A lone arginine stands on a helix among the aspartates and glutamates of one surface of the target, a glutathione-dependent peroxiredoxin. The binder is a nanobody, numbered sequentially along its chain rather than by an antibody convention. All structures and binding outcomes here are computed predictions, not measurements.

Target sequence: MLKEGDKVPGVTFRTREDGNWKAVTTDEIFGNKRVVVFSLPGAFTPTCSSTHLPGFLEKNAEVRAQGVDDIYCLSVNDSFVMNAWAKEQGVDDEVKMIPDGNGEFSDKMGQLVDKADLGFGKRSWRYAMVVNDGTIEKMFVEPEKPGDPFEVSDVDTVLGYLKEAKEKAA

Starting binder: QVQLQESGGGLVQPGGSLRLSCAASGSISSITYMGWYRQPPGKQREWVATIYRHGRISYADSVKGRFAISRDNAKNTVYLQMNDLKPEDTAVYYCNAYRKSVDSWGQGTQVTVSS

Here is the predicted structure of the unmutated complex.
């Protein structure tokens, strides 16, 4: 399980942009930027659609104001699913989707979990992180317990950290 | 490129009101959101309010209930109505627009709240 101070894994994602396949690397996502990533068990699922993604949409500008260059949503779903979900949720470019459809990034993070009981197969655990030029600055991992906990990876918790960090740097 | 022009700043007494305007021009199609930031004297720039293309609005906790952001789509202009102004609202106010993953900024307008 990767932790604060570690580099994010090097992987290539297959995205679908303007009707074309693209190969997008973690260097392109994380290089020379400070970003927020929030990861969740699945597009279209209840908590993800009702709370986790909407929170980062609602407070997008506030998060960016803390020195965050981009905000990404990661899920073990293919790009067609992620793009359809973004459209349904009214997402433009304020949150960018990372389709980890093969689960490779999630696995290398140590965050790939078995959701076979729900018929989901393997999915990402729920977490958020702040990543600075590919190095994990802060992790907000949901506690390991049954169900789908949502206690520490929400936008308000991430913002609290970011605001505190900005005040100390001032 | 999006060009932004703020107006409406000035000197006002505590409890007073001001209305800021921000006119957008240039490549204004596909703007995702517009909003306001402020930089108090000797402090870092802080977010104030945002209006998103689809009509969603959000405010910083420090201004909620006192400030109101609105938009005139025909004029590509965003407004910030500031009521019940306090000395701590003193700052340079900057208009911001986010389009195609790029932030654009105005030059700022001074708001001073003083007795």
């Amino acid at each position: 399980m990767l932790k604060e101070g570690d580099k994010v894994p090097g992987v290539t994602f297959r995205t679908r942009e303007d009707g074309n396949w693209k190969a997008v690397t973690t260097d392109e996502i994380f290089g020379n930027k400070r970003v927020v990533v929030f990861s969740l068990p699945g597009a279209f699922t209840p908590t993800c659609s009702s709370t986790h993604l909407p929170g980062f949409l609602e407070k997008n500008a506030e998060v960016r104001a803390q020195g965050v260059d981009d905000i990404y949503c990661l899920s073990v779903n293919d790009s067609f699913v992620m793009n359809a979900w973004a459209k349904e949720q009214g997402v433009d470019d304020e949150v960018k989707m990372i389709p980890d459809g093969n689960g490779e990034f999630s696995d290398k993070m140590g965050q790939l979990v078995d959701k076979a009981d729900l018929g989901f197969g393997k999915r990402s655990w729920r977490y958020a992180m702040v990543v600075n030029d590919g190095t994990i600055e802060k992790m907000f991992v949901e506690p390991e317990k049954p169900g789908d906990p949502f206690e520490v990876s929400d936008v308000d918790t991430v913002l609290g950290y970011l605001k505190e960090a900005k005040e100390k740097a001032a | 490129q999006v060009q932004l022009q703020e107006s409406g700043g000035g000197l006002v007494q505590p409890g007073g009101s001001l209305r800021l305007s921000c006119a957008a021009s240039g490549s204004i199609s596909s703007i995702t959101y517009m909003g306001w930031y402020r930089q108090p004297p000797g402090k870092q720039r802080e977010w104030v309010a945002t209006i998103y293309r689809h009509g969603r609005i959000s405010y910083a906790d420090s201004v909620k209930g006192r400030f109101a952001i609105s938009r005139d789509n025909a004029k590509n202009t965003v407004y910030l109505q500031m009521n019940d102004l306090k000395p701590e609202d003193t700052a340079v106010y900057y208009c911001n627009a986010y389009r195609k993953s790029v932030d654009s900024w105005g030059q700022g307008t001074q708001v001073t709240v003083s007795s």

Each mutant is made by swapping residues in the running best binder. Initially that is the starting design, which has no reliably predicted position on the target.

Does phenylalanine in place of Tyr52, with isoleucine in place of Arg56, reduce how well the binder holds on?

Result: Yes, the predicted hold is reduced. These CDR2 swaps remove a hydroxyl and a positive charge. Neither design docks convincingly, so contacts cannot explain the loss.

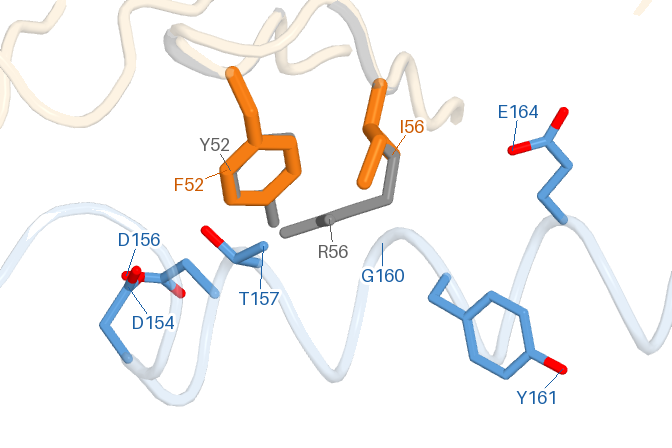
Phenylalanine and isoleucine in place of Tyr52 and Arg56, with old side chains overlaid in gray, new ones in orange, and target residues including Asp156, Tyr161 and Glu164 in blue. Dashes in these pictures mark polar contacts in a single prediction; the text counts only contacts that most of the models share.

Is arginine in place of Ser30 likely to harm binding?

Result: No, it is predicted to be about neutral. The new CDR1 arginine forms a salt bridge with target Asp92, but that pairing brings no clear gain, and the starting design stays.

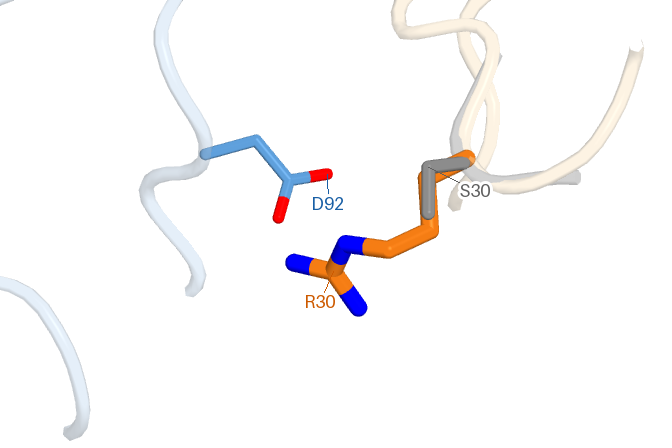
Arginine in place of Ser30, with target Asp92.

Does valine in place of Tyr52 make the binder stick better?

Result: No, it makes predicted binding worse. CDR2 trades a hydroxyl-bearing ring for a small, branched hydrocarbon. Either the ring or the hydroxyl may be missed, but there is no dependable pose to consult.

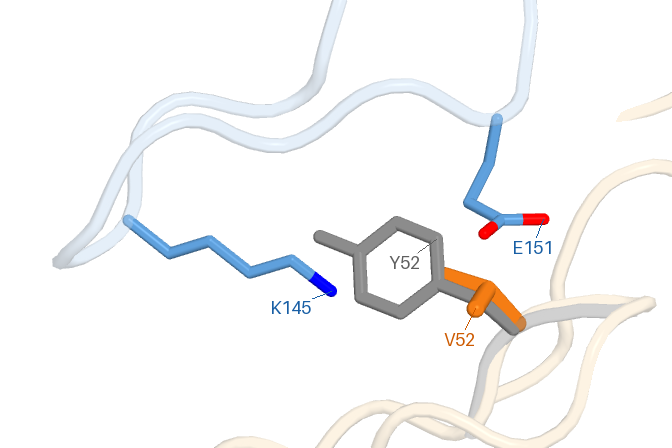
Valine in place of Tyr52, the old binder overlaid on the new pose, with target Lys145 and Glu151.

What would you expect histidine in place of Thr32 to do to binding strength, if anything?

Result: Weaken it, according to the prediction. A bulkier ring replaces a small hydroxyl side chain in CDR1. With both placements uncertain, the cause remains open.

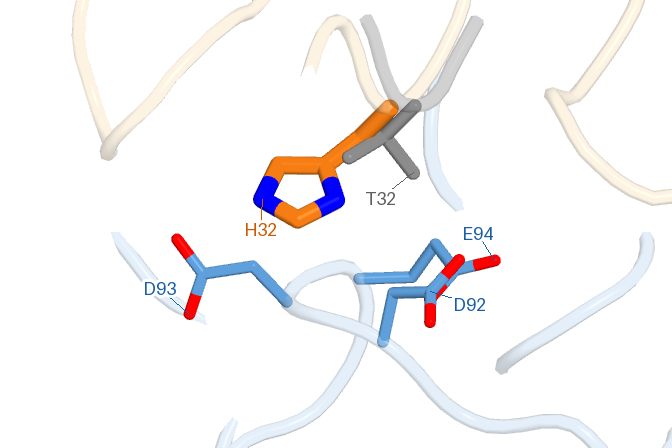
Histidine in place of Thr32, with target Asp92, Asp93 and Glu94.

Does binding survive intact with leucine in place of Arg56 and tryptophan in place of Tyr98?

Result: No, modelled binding weakens. CDR2 loses a charge while CDR3 gains a larger ring. The binder still finds no settled position, and neither swap can be blamed alone.

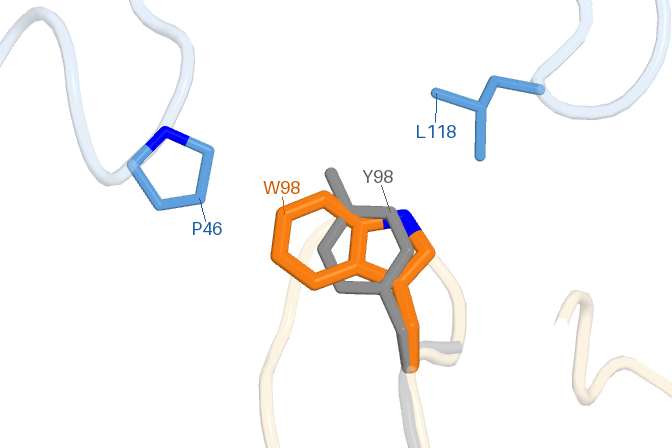
Tryptophan in place of Tyr98, the old binder overlaid on the new pose, with target Pro46 and Leu118.

Do arginines in place of both Ser30 and His54 reduce the binder's hold?

Result: No, the predicted hold becomes firmer, and this mutant becomes the running best. The binder now has a defined pose. Its Arg54, in CDR2, rests against target Gly90, hydrogen bonds to that residue's backbone and forms a salt bridge with target Asp92. Arginine suits this acidic loop because its long side chain delivers both positive charge and hydrogen bond donors.

Binder Arg30 makes no lasting contact here and is about neutral alone, so the gain probably comes from Arg54. Both swaps are carried forward.

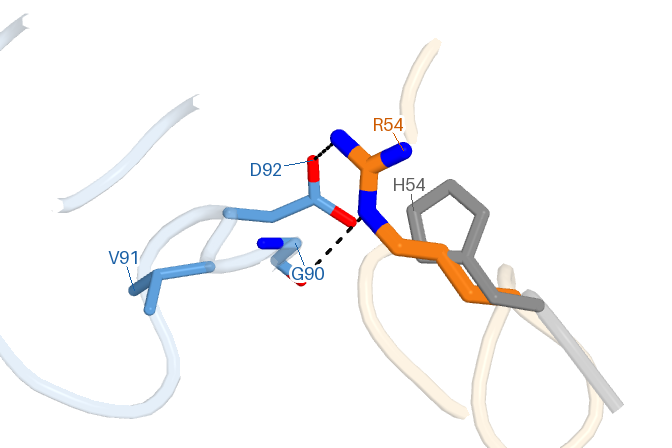
Arginine in place of His54, with target Gly90, Val91 and Asp92.

Is asparagine in place of Thr50 likely to be harmful?

Result: Yes, it is predicted to be very harmful. Thr50 in CDR2 lies against Ala61 on the target helix, whereas the mutant cannot be placed reliably. A polar amide may be a poorer neighbour for alanine than threonine, which offers a methyl group.

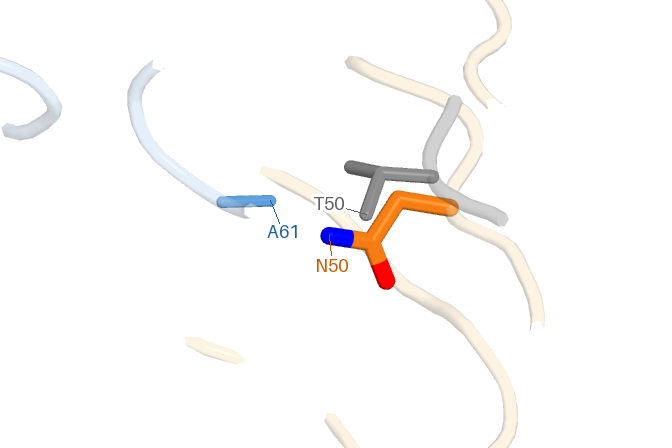
Asparagine in place of Thr50, with target Ala61.

In your view, does methionine in place of Arg54 make the binder stick better?

Result: No, computed binding gets worse. Methionine is long and flexible but uncharged, so it cannot reproduce the salt bridge to target Asp92 or donate a hydrogen bond to target Gly90. The pose becomes uncertain, suggesting that arginine's charged tip matters beyond its length.

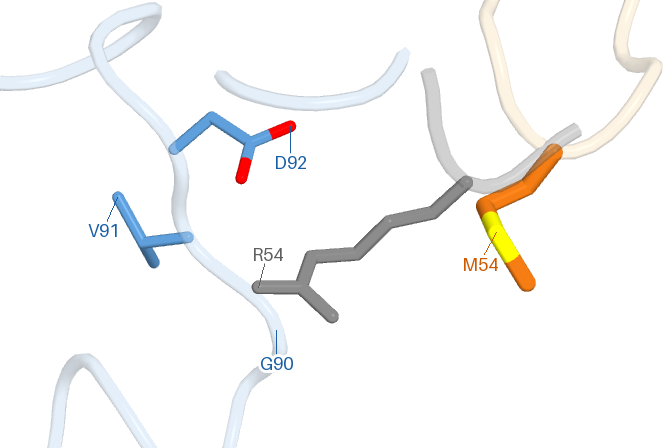
Methionine in place of Arg54, with target Gly90, Val91 and Asp92.

What would leucine in place of Tyr33, together with lysine in place of Ser101, do to binding strength?

Result: The pair is expected to weaken it greatly. In the running best, CDR1 Tyr33 touches target Ala61 and Arg64 and hydrogen bonds to the latter. CDR3 Ser101 hydrogen bonds to target Lys96 and, through its backbone, to target Asp93. The mutant has no clear pose. Leucine lacks tyrosine's ring and hydroxyl, and the new lysine could repel target Lys96, so either swap may be responsible.

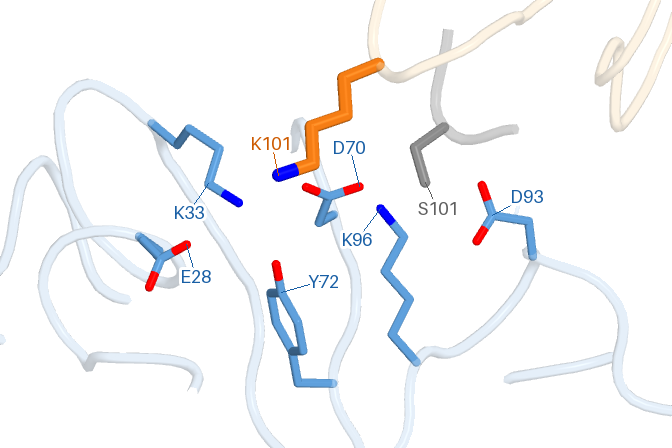
Lysine in place of Ser101, with target residues including Asp70, Asp93 and Lys96.

Does binding survive intact with glutamate in place of Asp103?

Result: Yes, and predicted binding improves greatly, making this the running best. Asp103 in CDR3 forms a salt bridge with target Arg64, yet glutamate, one carbon longer, keeps no consistent target contact.

Elsewhere, binder Tyr98 gains hydrogen bonds to target Asp70 and Lys96. Binder Tyr33 loses its contact with target Ala61 and its hydrogen bond to target Arg64, while binder Tyr37 leaves target Ala65. One interpretation is that giving up the salt bridge lets the binder settle differently, with the new Tyr98 bonds outweighing the losses.

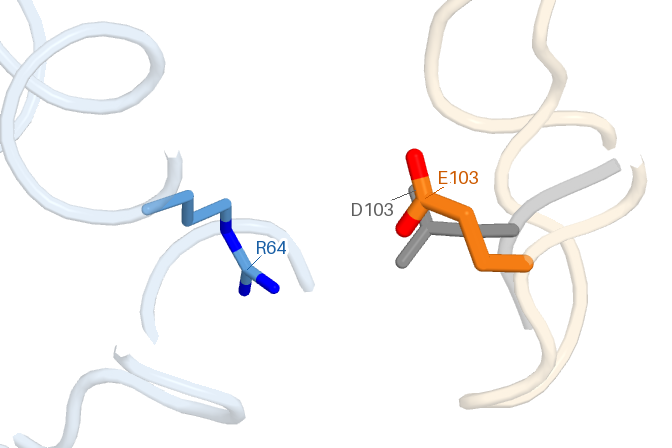
Glutamate in place of Asp103, with target Arg64.

Does asparagine in place of Thr50, with glycine in place of Ser101, reduce the binder's hold?

Result: Yes, the modelled hold is sharply reduced. Beforehand, binder Thr50 only grazes target Ala61, and binder Ser101 hydrogen bonds to target Lys96. Afterwards, no trustworthy pose remains. Glycine removes a hydroxyl and may loosen CDR3, but this pairing does not isolate its effect.

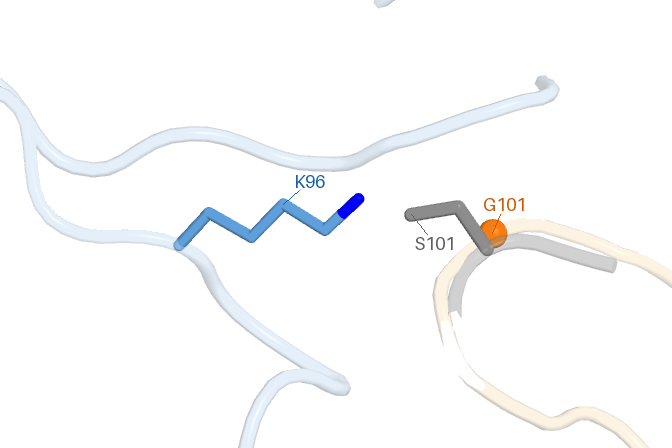
Glycine in place of Ser101, overlaid on the earlier pose, with target Lys96.

Is asparagine in place of Thr50, by itself, likely to harm the present running best?

Result: Yes, the predicted harm is again large, and the pose is again uncertain. This swap could therefore account for the preceding loss without the glycine. Threonine's faint contact with target Ala61 hardly explains so much, so perhaps its branched side chain supports the shape of CDR2.

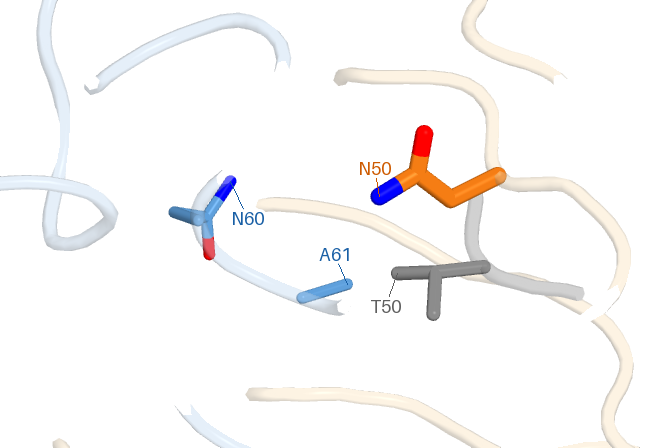
Asparagine in place of Thr50, with target Asn60 and Ala61.

Do phenylalanine in place of Arg30 and threonine in place of Arg56 make the binder stick better?

Result: No, they make predicted binding far worse. Binder Arg30 has no regular partner on the target, while binder Arg56 leans on target Leu57. The mutant lacks a convincing placement. Threonine may be too short to reach that leucine, and shedding two positive charges may hurt near an acidic surface, but the effects cannot be separated.

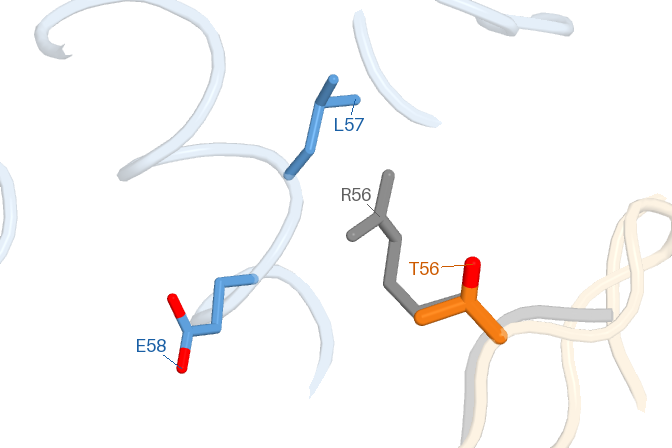
Threonine in place of Arg56, overlaid on the earlier pose, with target Leu57 and Glu58.

What would you expect isoleucines in place of Arg53 and Tyr98 to do to binding?

Result: Weaken it severely, the prediction says. CDR2 Arg53 forms a salt bridge with target Asp92, and CDR3 Tyr98 lies against target Arg64 while hydrogen bonding to target Asp70 and Lys96. Isoleucine's side chain can make none of these polar links, which plausibly explains why no firm pose remains. Either swap could dominate.

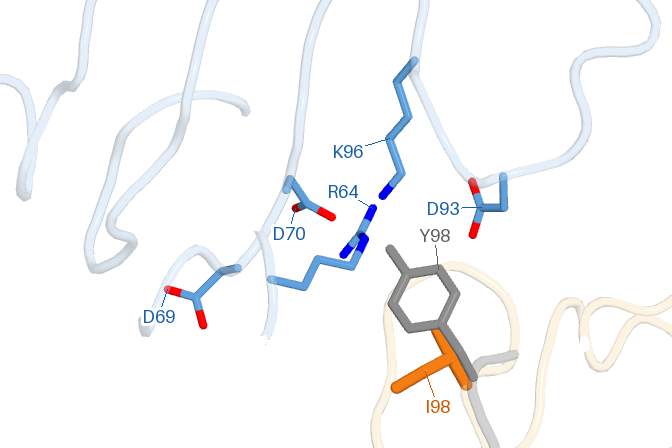
Isoleucine in place of Tyr98, with target residues including Arg64, Asp70 and Lys96.

Does binding come through intact with tyrosine in place of Thr32 and asparagine in place of Tyr52?

Result: No, computed binding weakens greatly. Binder Thr32 hydrogen bonds to target Asp93, binder Tyr52 hydrogen bonds to the backbone of target Ala61, and both touch target Glu94. The mutant's position is unresolved. Tyrosine may crowd the first spot, asparagine may fall short at the second, or both.

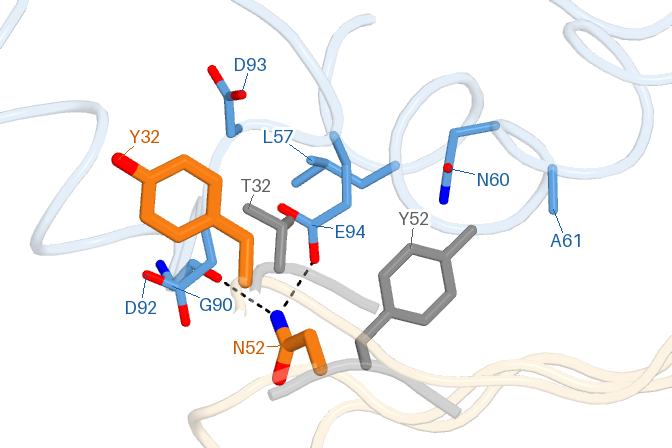
Tyrosine in place of Thr32 and asparagine in place of Tyr52, with target residues including Ala61, Asp93 and Glu94.

The best design overall carries arginines in place of Ser30 and His54, and glutamate in place of Asp103. It is predicted to bind far better than the starting design, with moderate confidence in its interface.

Final binder: QVQLQESGGGLVQPGGSLRLSCAASGSISRITYMGWYRQPPGKQREWVATIYRRGRISYADSVKGRFAISRDNAKNTVYLQMNDLKPEDTAVYYCNAYRKSVESWGQGTQVTVSS

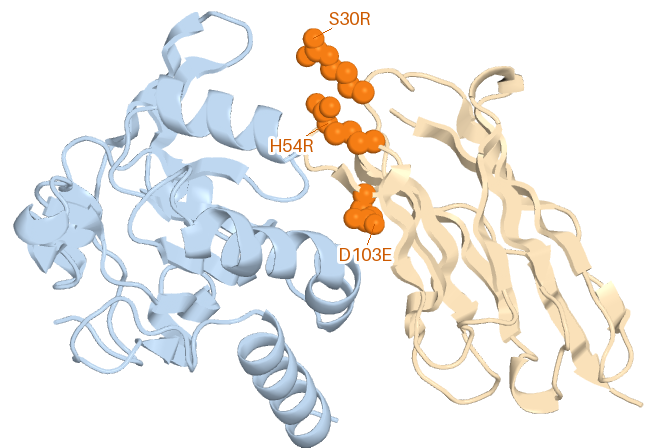
The final complex, with the target pale blue, the binder pale orange, and binder Arg30, Arg54 and Glu103 as orange spheres.

The predictions favor a binder that meets the target's acidic loop with positive charge, with arginines at positions 53 and 54 pairing with target Asp92. They also favor binder tyrosines: Tyr33 and Tyr98 against target Arg64, Tyr98 also bonding to target Asp70 and Lys96, and Tyr52 reaching the helix backbone. Small hydroxyl side chains fit binder positions 32 and 101, while Arg56 and the untested framework Trp47 cover the target helix. Glutamate is preferred over aspartate at binder position 103, apparently for indirect reasons.

The evidence for binder positions 33, 53, 56, 98 and 101 rests on contacts and paired swaps, so it is less certain. Single swaps argue more directly against asparagine at 50, valine at 52, a bulky histidine at 32 and uncharged methionine at 54.